The target was Protease synthase and sporulation protein PAI 2, from Rhodobacterales.

Target sequence: MHPNPAFRQADTARNIAFARAQGFGLLAVATGGAPLISHIPFLLSEDGTRAEFHLVRSNPIARLMSDPLPARLAVQGPHSYVSPDWYGVEDQVPTWNYVAVHLVGQVRLQPQERMRDLLDRQSAEFEARLAPKPEWRAEKMTPDVLERMMRQIVPCEMQVDEIAGTWKLGQNKPEDVRLRAADPLAAAGQGQEVEVLAGLMREPPA

Starting nanobody, numbered sequentially along the chain: QVQLQESGGGLVQPGGSLRLSCAASGTTSRLYVAGWYRQAPGKERELVASIILGVIPEYAESVEGRFTISRDNVKNTLYLQMNSLKPEDTAMYYCRDAATNSWGQGTQVTVSS

A model of the two together, with the target as the first chain:
């Protein structure tokens, strides 16, 4: 996480709500060499203590999970380059503004019997976001095809011991300087969700 | 282009309730960083309640426990349920979408015995 305390002021409830709203992140586990990483959809409990996801059975991370395994799930939000020319004051440096939350804890396999329930709950969560479109449901699948596909994936759970957030929005700068940069960032930003990021720069969370 | 239209203001007695609505129109507004502000005569505009990333409510200390912000994704509408209203809540109330830097025209709330 970013070491500057000004960017780590968000409370745990805000970080949980962000991670739940994103529902997609990078699962990382340590090895003797470069870390193993998988990009995964996930569900996070309302209290932030449990994340649920699935992995393809052949995934190297899944193969390590015979016992609970230390892991980090990094959830990336809006981000963009910020030109120092946008501040309208001297002696500024280039940077990136961003939102990110890390879930830290241990991951473990769940009984295979839970795979269907997890699939149904994950699809319901993401399909509901597409309203008013009628939700896709697993009952639309040919049963034999669904069963074969579910055998290729394993249900997993993360016990979340720590949640850490970085909300780097220019809060370390005078308000007028921060606000001056928000418009050009919205118009010409080089990241993702730049309009949302500009909104957060205009109205940083308390 | 985003347009925000507030409604639901009016005259109410102390202890009463009002529900403000802010309907957003435009192809890009999702009200993900949005909120309600108020301005009493002779005072600066102040944040009353906001919704962050479409899901996280935040409230000014003076209204916590009495006001509830919510968002209806299907109707693309931001709400402010105001309960236990006090005379000091009298103000013009404005909706803002901070992501698009858009403001509504305002709706008057008057709390008077």
């Amino acid at each position: 996480m970013h070491p500057n305390p000004a960017f780590r002021q968000a409370d745990t409830a805000r970080n949980i709500a962000f991670a739940r709203a994103q529902g997609f992140g990078l699962l990382a586990v340590a090895t003797g060499g470069a870390p193993l990483i998988s990009h995964i959809p996930f569900l996070l409990s309302e209290d932030g203590t449990r994340a649920e996801f699935h992995l393809v059975r052949s995934n190297p991370i899944a193969r390590l999970m015979s016992d609970p395994l230390p892991a980090r799930l990094a959830v990336q939000g809006p981000h963009s380059y910020v030109s120092p020319d946008w501040y309208g004051v001297e002696d500024q440096v280039p940077t990136w503004n961003y939102v990110a939350v890390h879930l830290v804890g241990q991951v473990r396999l769940q009984p295979q019997e839970r795979m269907r329930d997890l699939l149904d709950r994950q699809s319901a969560e993401f399909e509901a976001r597409l309203a008013p479109k009628p939700e896709w449901r697993a009952e639309k699948m040919t049963p034999d095809v669904l069963e074969r596909m579910m055998r290729q994936i394993v249900p997993c759970e993360m016990q979340v011991d720590e949640i850490a957030g970085t909300w780097k929005l220019g809060q370390n700068k005078p308000e007028d300087v921060r606000l001056r940069a928000a418009d050009p960032l919205a118009a010409a930003g080089q990241g993702q969700e730049v309009e949302v990021l500009a909104g957060l720069m205009r109205e940083p969370p308390a | 282009q985003v347009q925000l239209q507030e409604s639901g203001g009016g005259l109410v007695q102390p202890g009463g309730s009002l529900r403000l609505s802010c309907a957003a129109s435009g192809t890009t507004s999702r009200l993900y960083v949005a909120g309600w502000y108020r301005q009493a005569p002779g005072k600066e505009r102040e944040l009353v309640a906001s919704i962050i990333l479409g899901v996280i409510p935040e409230y000014a200390e003076s209204v916590e426990g009495r006001f509830t912000i919510s968002r209806d994704n299907v109707k693309n509408t931001l709400y402010l349920q105001m309960n236990s209203l006090k005379p000091e809540d009298t103000a013009m109330y404005y909706c803002r979408d901070a992501a698009t830097n858009s403001w509504g025209q305002g709706t008057q709330v008057t709390v008077s015995s």

All structures and effects on binding described here were computed with a model, and none was measured.

The first candidate, V33A, ranked lower than the starting design. Val33, in the nanobody's CDR1, had packed against Gly199 and Leu200 on a target helix. With alanine the model could not place the binder reliably, perhaps because a lone methyl group left that patch poorly covered.

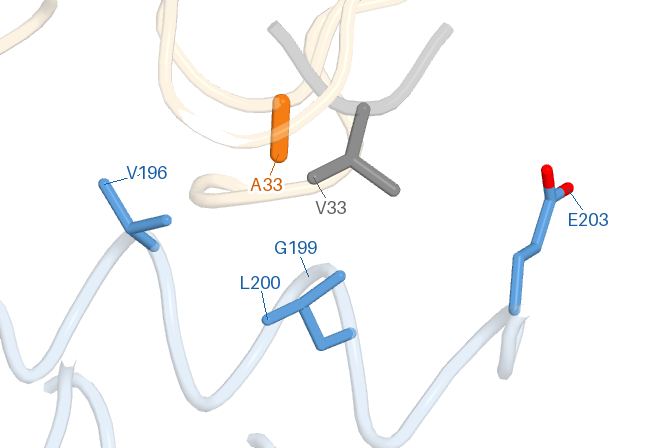
V33A beside target Val196, Gly199, Leu200 and Glu203, with the old side chain in gray, the new one in orange and target residues in blue. In every panel, a dashed line is a polar contact in that particular model; the description keeps to bonds found in a majority of the models.

R30Q, also in CDR1, was predicted to weaken binding. Arg30 had formed a salt bridge with Glu193 in a target loop. The glutamine variant gave no dependable structure, but losing the positive charge was a plausible cause.

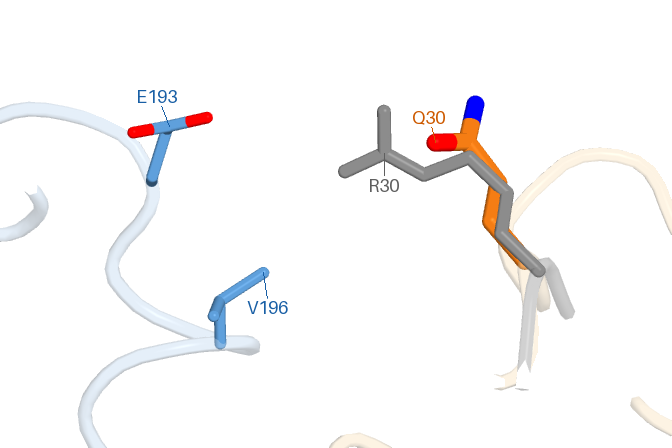
R30Q with target Glu193 and Val196.

With V33T, computed binding went down, and the binder's position was uncertain. Threonine has nearly the shape of valine but trades a methyl for a hydroxyl, which suggested that the surface at target Gly199 and Leu200 preferred a nonpolar partner.

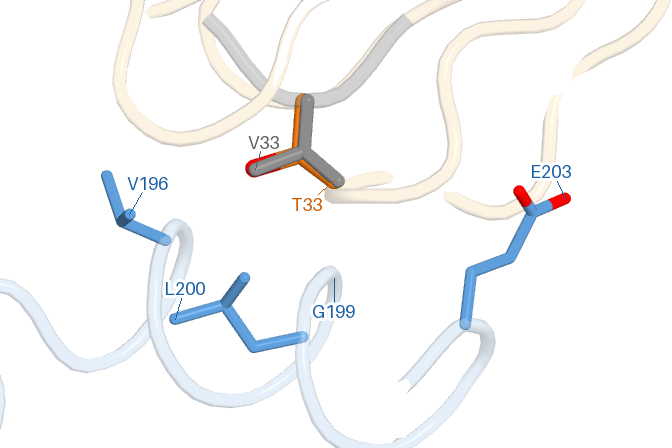
V33T near target Val196, Gly199, Leu200 and Glu203.

R30Y was expected to reduce affinity and likewise left the complex poorly defined. Tyrosine, like glutamine, cannot form a salt bridge with target Glu193, so arginine's charge seemed useful in the starting design.

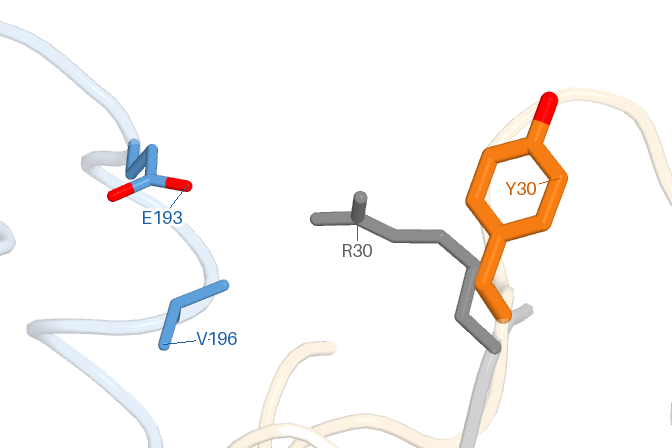
R30Y alongside target Glu193 and Val196.

In CDR2, L53V was predicted to destabilize the complex. Leu53 had rested against two aromatic target residues, Phe18 and Trp167. The shorter valine may have fallen short of them, though the model was too unsure to show this.

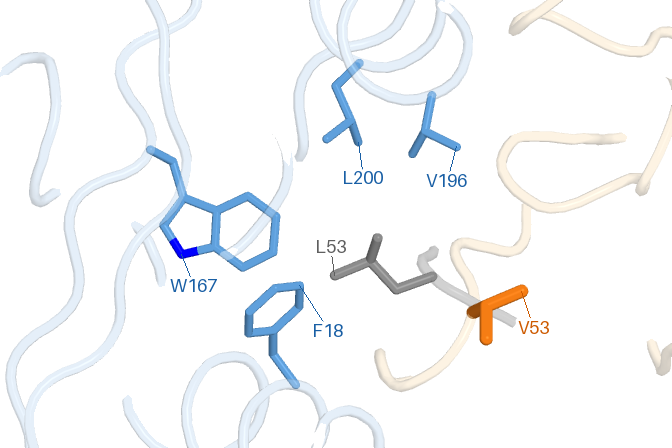
L53V among target Phe18, Trp167, Val196 and Leu200.

L53Y was predicted to strengthen binding and became the best design so far. Tyrosine gave up Trp167 but kept Phe18, added packing against target Val196 and Glu193, and hydrogen-bonded to Glu193. Elsewhere, binder Ile52 picked up target Leu200, while Arg30 lost its salt bridge. A ring tipped with a hydroxyl appeared to suit this site, where nonpolar residues lie beside an acid.

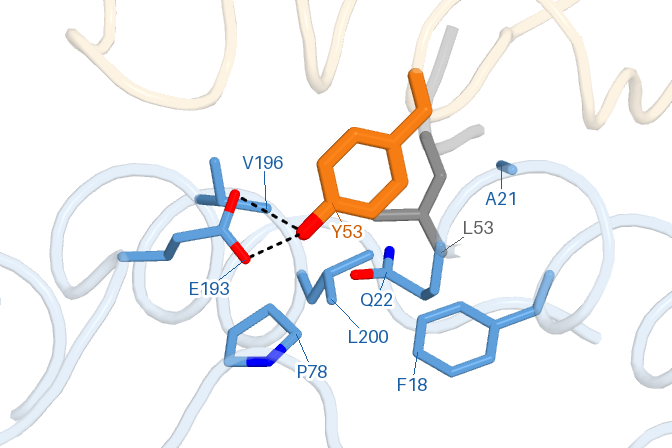
L53Y with target Phe18, Ala21, Gln22, Pro78, Glu193, Val196 and Leu200.

On that background, V33L ranked far lower, with no trustworthy binding mode. Val33 had by then been touching target Val196 as well as Gly199 and Leu200. Leucine is also nonpolar, but it branches one carbon farther from the backbone, so its shape may have fitted badly against the helix.

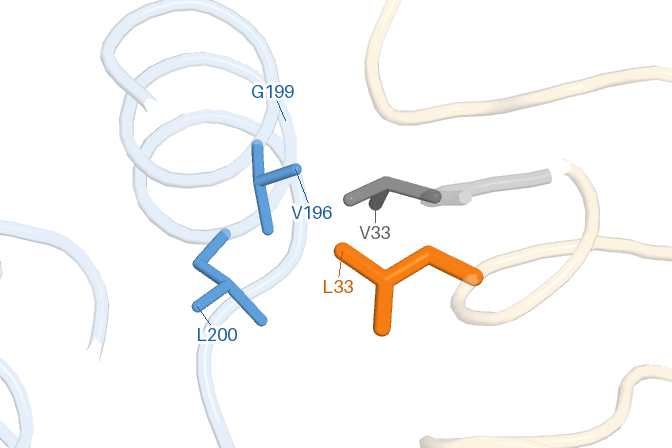
V33L facing target Val196, Gly199 and Leu200.

Computed binding fell with T100Y, in CDR3. Thr100 had only grazed target Glu195 and Arg202, and the tyrosine variant could not be placed with confidence. The old contacts did not explain the loss.

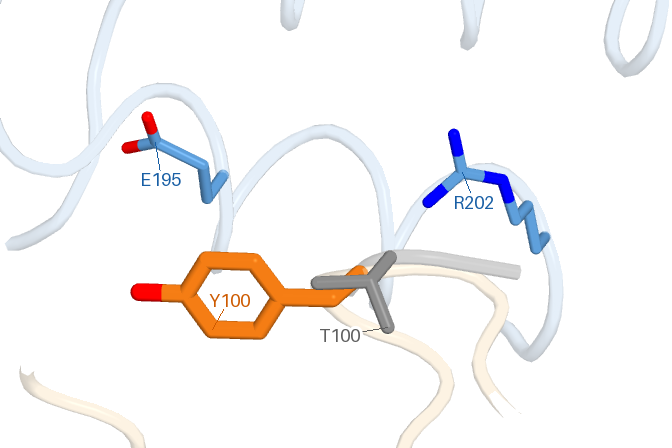
T100Y next to target Glu195 and Arg202.

Y53R+A99P was expected to reduce affinity sharply and produced no credible complex. Arginine removed the ring that had lain against target Phe18 and Val196. Proline constrained the CDR3 backbone where Ala99 had packed on target Glu195 and hydrogen-bonded through its main chain to Arg202. Either substitution could have been responsible.

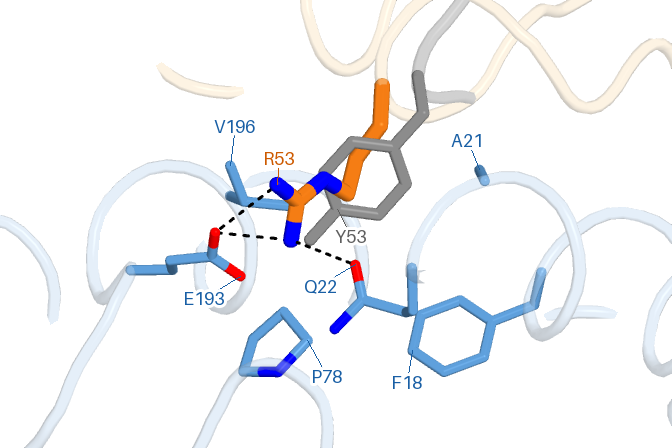
Y53R with target Phe18, Ala21, Gln22, Pro78, Glu193 and Val196.

V55Y+I56D, both in CDR2, was predicted to destabilize the complex severely, leaving its arrangement in doubt. Val55 had only brushed target Ala17 and Ala21, whereas Ile56 had packed against Arg14, Ala17 and Phe18. A charge on that largely nonpolar patch may have been costly, but so may the bulk added at position 55.

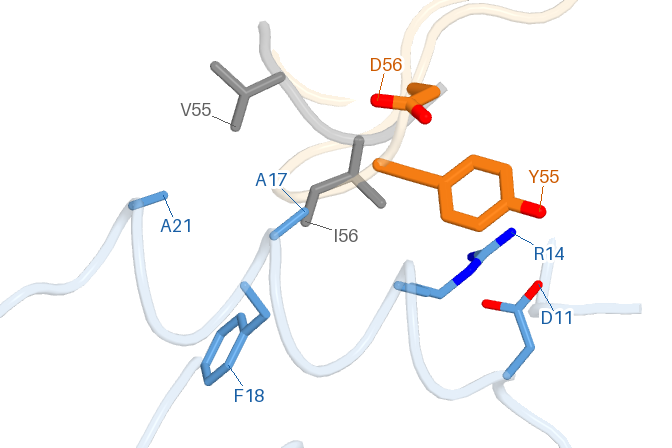
V55Y+I56D near target Asp11, Arg14, Ala17, Phe18 and Ala21.

I52L+A98L ranked higher, and both substitutions were carried forward. In CDR2, Leu52 kept the contact with target Leu200 and also reached Trp167. In CDR3, Leu98 retained the packing on Gly199 and the backbone hydrogen bond to Arg202 while extending to Glu203. Framework Leu47 replaced Tyr37 in packing against target Glu203, and Val33 lost touch with Leu200. Fuller packing probably helped, although the two leucines could not be credited separately.

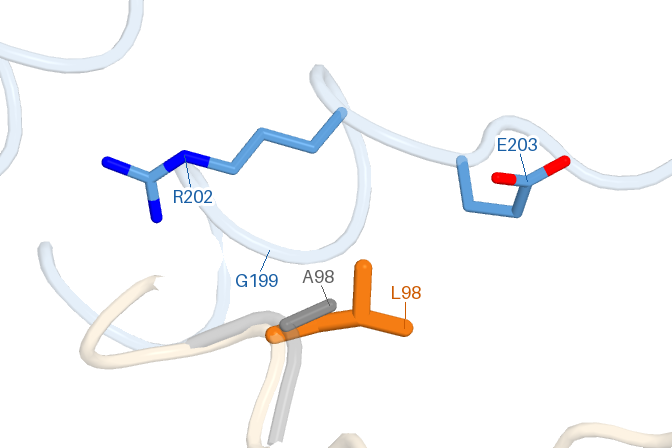
A98L against target Gly199, Arg202 and Glu203.

Y32P, in CDR1, was expected to enhance affinity and gave the new best design so far. Both tyrosine and proline packed against target Val196, so the contacts offered no explanation. Proline may have held the loop in a favorable shape.

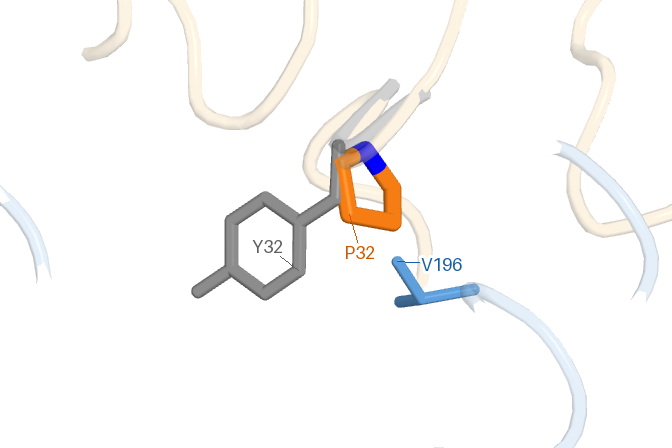
Y32P beside target Val196.

The next candidate, Y53L+L98A, restored two starting residues, and computed binding dropped steeply. Leu53 touched only target Phe18, losing Val196 and Glu193, while Ala98 kept the same partners as leucine. Nearby, binder Val33 shifted from Val196 to Leu200, Leu47 left Glu203 and Ile56 left Phe18, though Arg30 gained a hydrogen bond to the backbone of target Ala131. The loss of tyrosine looked the likelier cause, given its earlier benefit on its own.

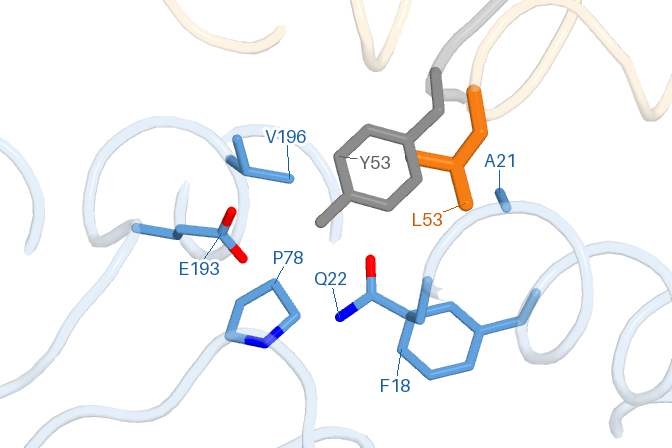
Y53L with target Phe18, Ala21, Gln22, Pro78, Glu193 and Val196.

Y53H+E58W was predicted to weaken binding greatly. Histidine preserved the hydrogen bond to target Glu193 and the contact with Val196, but no longer reached Phe18. In CDR2, Glu58 had formed a salt bridge with target Arg14 and packed on Pro205, whereas tryptophan merely lay against Arg14. Both sites lost interactions, so the cost could not be assigned to one.

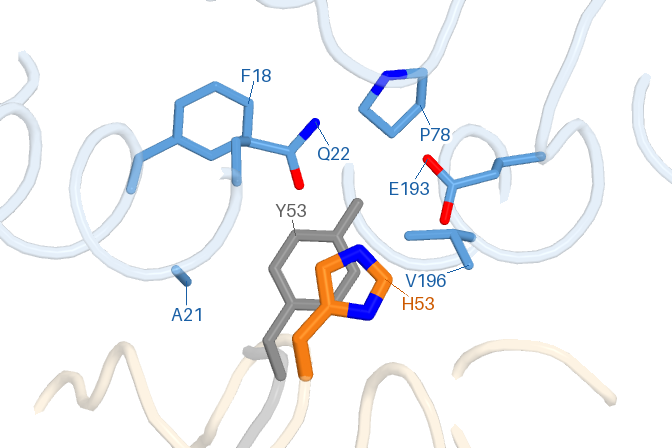
Y53H amid target Phe18, Ala21, Gln22, Pro78, Glu193 and Val196.

I56Y ranked much lower than the best design so far. Isoleucine had covered target Ala17 and Phe18, while tyrosine kept Ala17 but traded Phe18 for Ala13 and Arg14. Binder Glu58 also lost its contact with Pro205, and Leu47 its contact with Glu203. The larger ring seemed to disturb the fit beyond its own site.

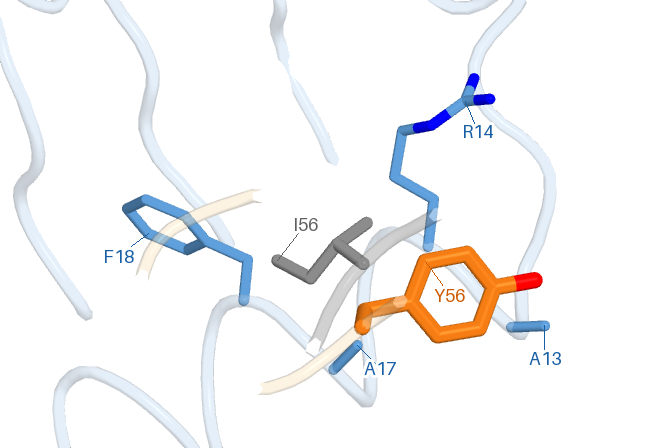
I56Y along target Ala13, Arg14, Ala17 and Phe18.

T100S left computed binding essentially unchanged and was not kept. Threonine had been at the fringe of target Glu195 and Arg202, and serine only skimmed Arg202, so the missing methyl apparently mattered little.

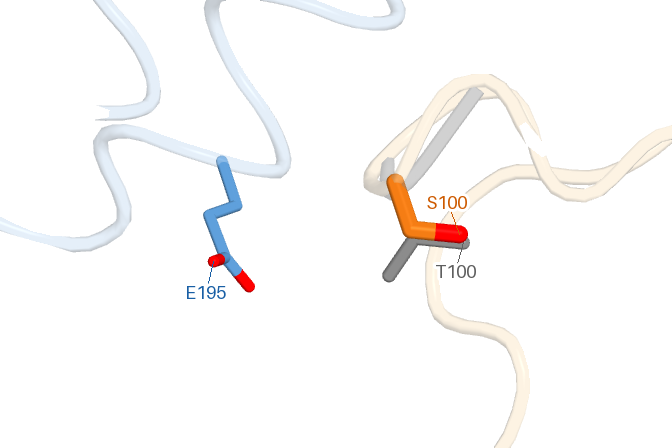
T100S near target Glu195.

V33I+T100H was predicted to stabilize the complex, and both substitutions were kept. Val33 had been touching only target Val196, whereas isoleucine spanned Val196, Gly199 and Leu200. His100 turned a marginal contact into a hydrogen bond with target Glu195. Binder Arg30 also gained a hydrogen bond to the backbone of Ala131, while Leu98 lost Gly199. Isoleucine adds a carbon while keeping valine's branch near the backbone, which may explain why it was accommodated when leucine was not. Its share of the gain could not be separated from histidine's.

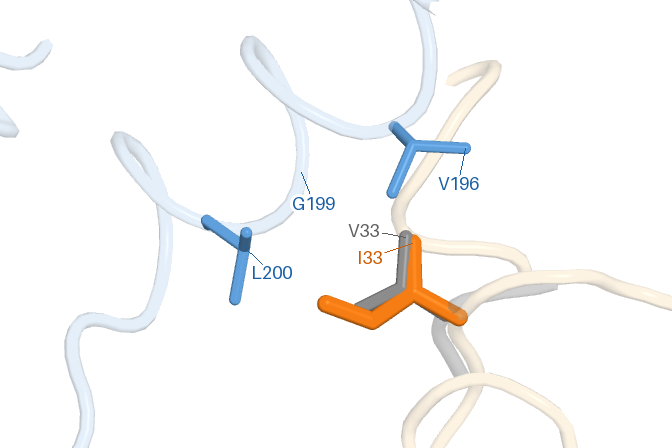
V33I against target Val196, Gly199 and Leu200.

That candidate was the best overall. Carrying Y32P+V33I+I52L+L53Y+A98L+T100H, it ranked far higher than the starting design, and its interface was modelled with confidence.

Final nanobody: QVQLQESGGGLVQPGGSLRLSCAASGTTSRLPIAGWYRQAPGKERELVASILYGVIPEYAESVEGRFTISRDNVKNTLYLQMNSLKPEDTAMYYCRDLAHNSWGQGTQVTVSS

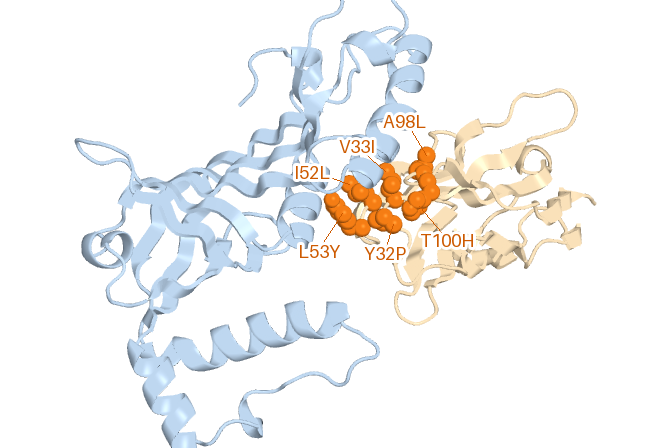
The whole final complex, with the target in pale blue, the binder in pale orange and side chains that differ from the start as orange spheres.

Taken together, the predictions favored close nonpolar packing on target Val196, Gly199 and Leu200 and on neighboring Phe18 and Trp167. The binder supplied it with proline at 32, a beta-branched nonpolar residue at 33, leucine at 52 and isoleucine at 56. Tyrosine at 53 had direct support from a single substitution, linking Phe18 and Val196 while hydrogen-bonding to Glu193.

Around that core, the favored design paired binder Glu58 with target Arg14, His100 with Glu195 and Tyr37 with Glu203. Leu98 packed on Glu203, and the backbone at 98 and 99 hydrogen-bonded to Arg202. Arg30 ended up bonding to the target backbone at Arg129 and Ala131.

The predictions disfavored alanine, threonine or leucine at 33, glutamine or tyrosine at 30 in the starting design, valine at 53, and tyrosine at 56 or 100. Arginine or histidine at 53, tyrosine at 55, aspartate at 56, tryptophan at 58 and proline at 99 appeared only in pairs that ranked far lower, so the case against each was less certain.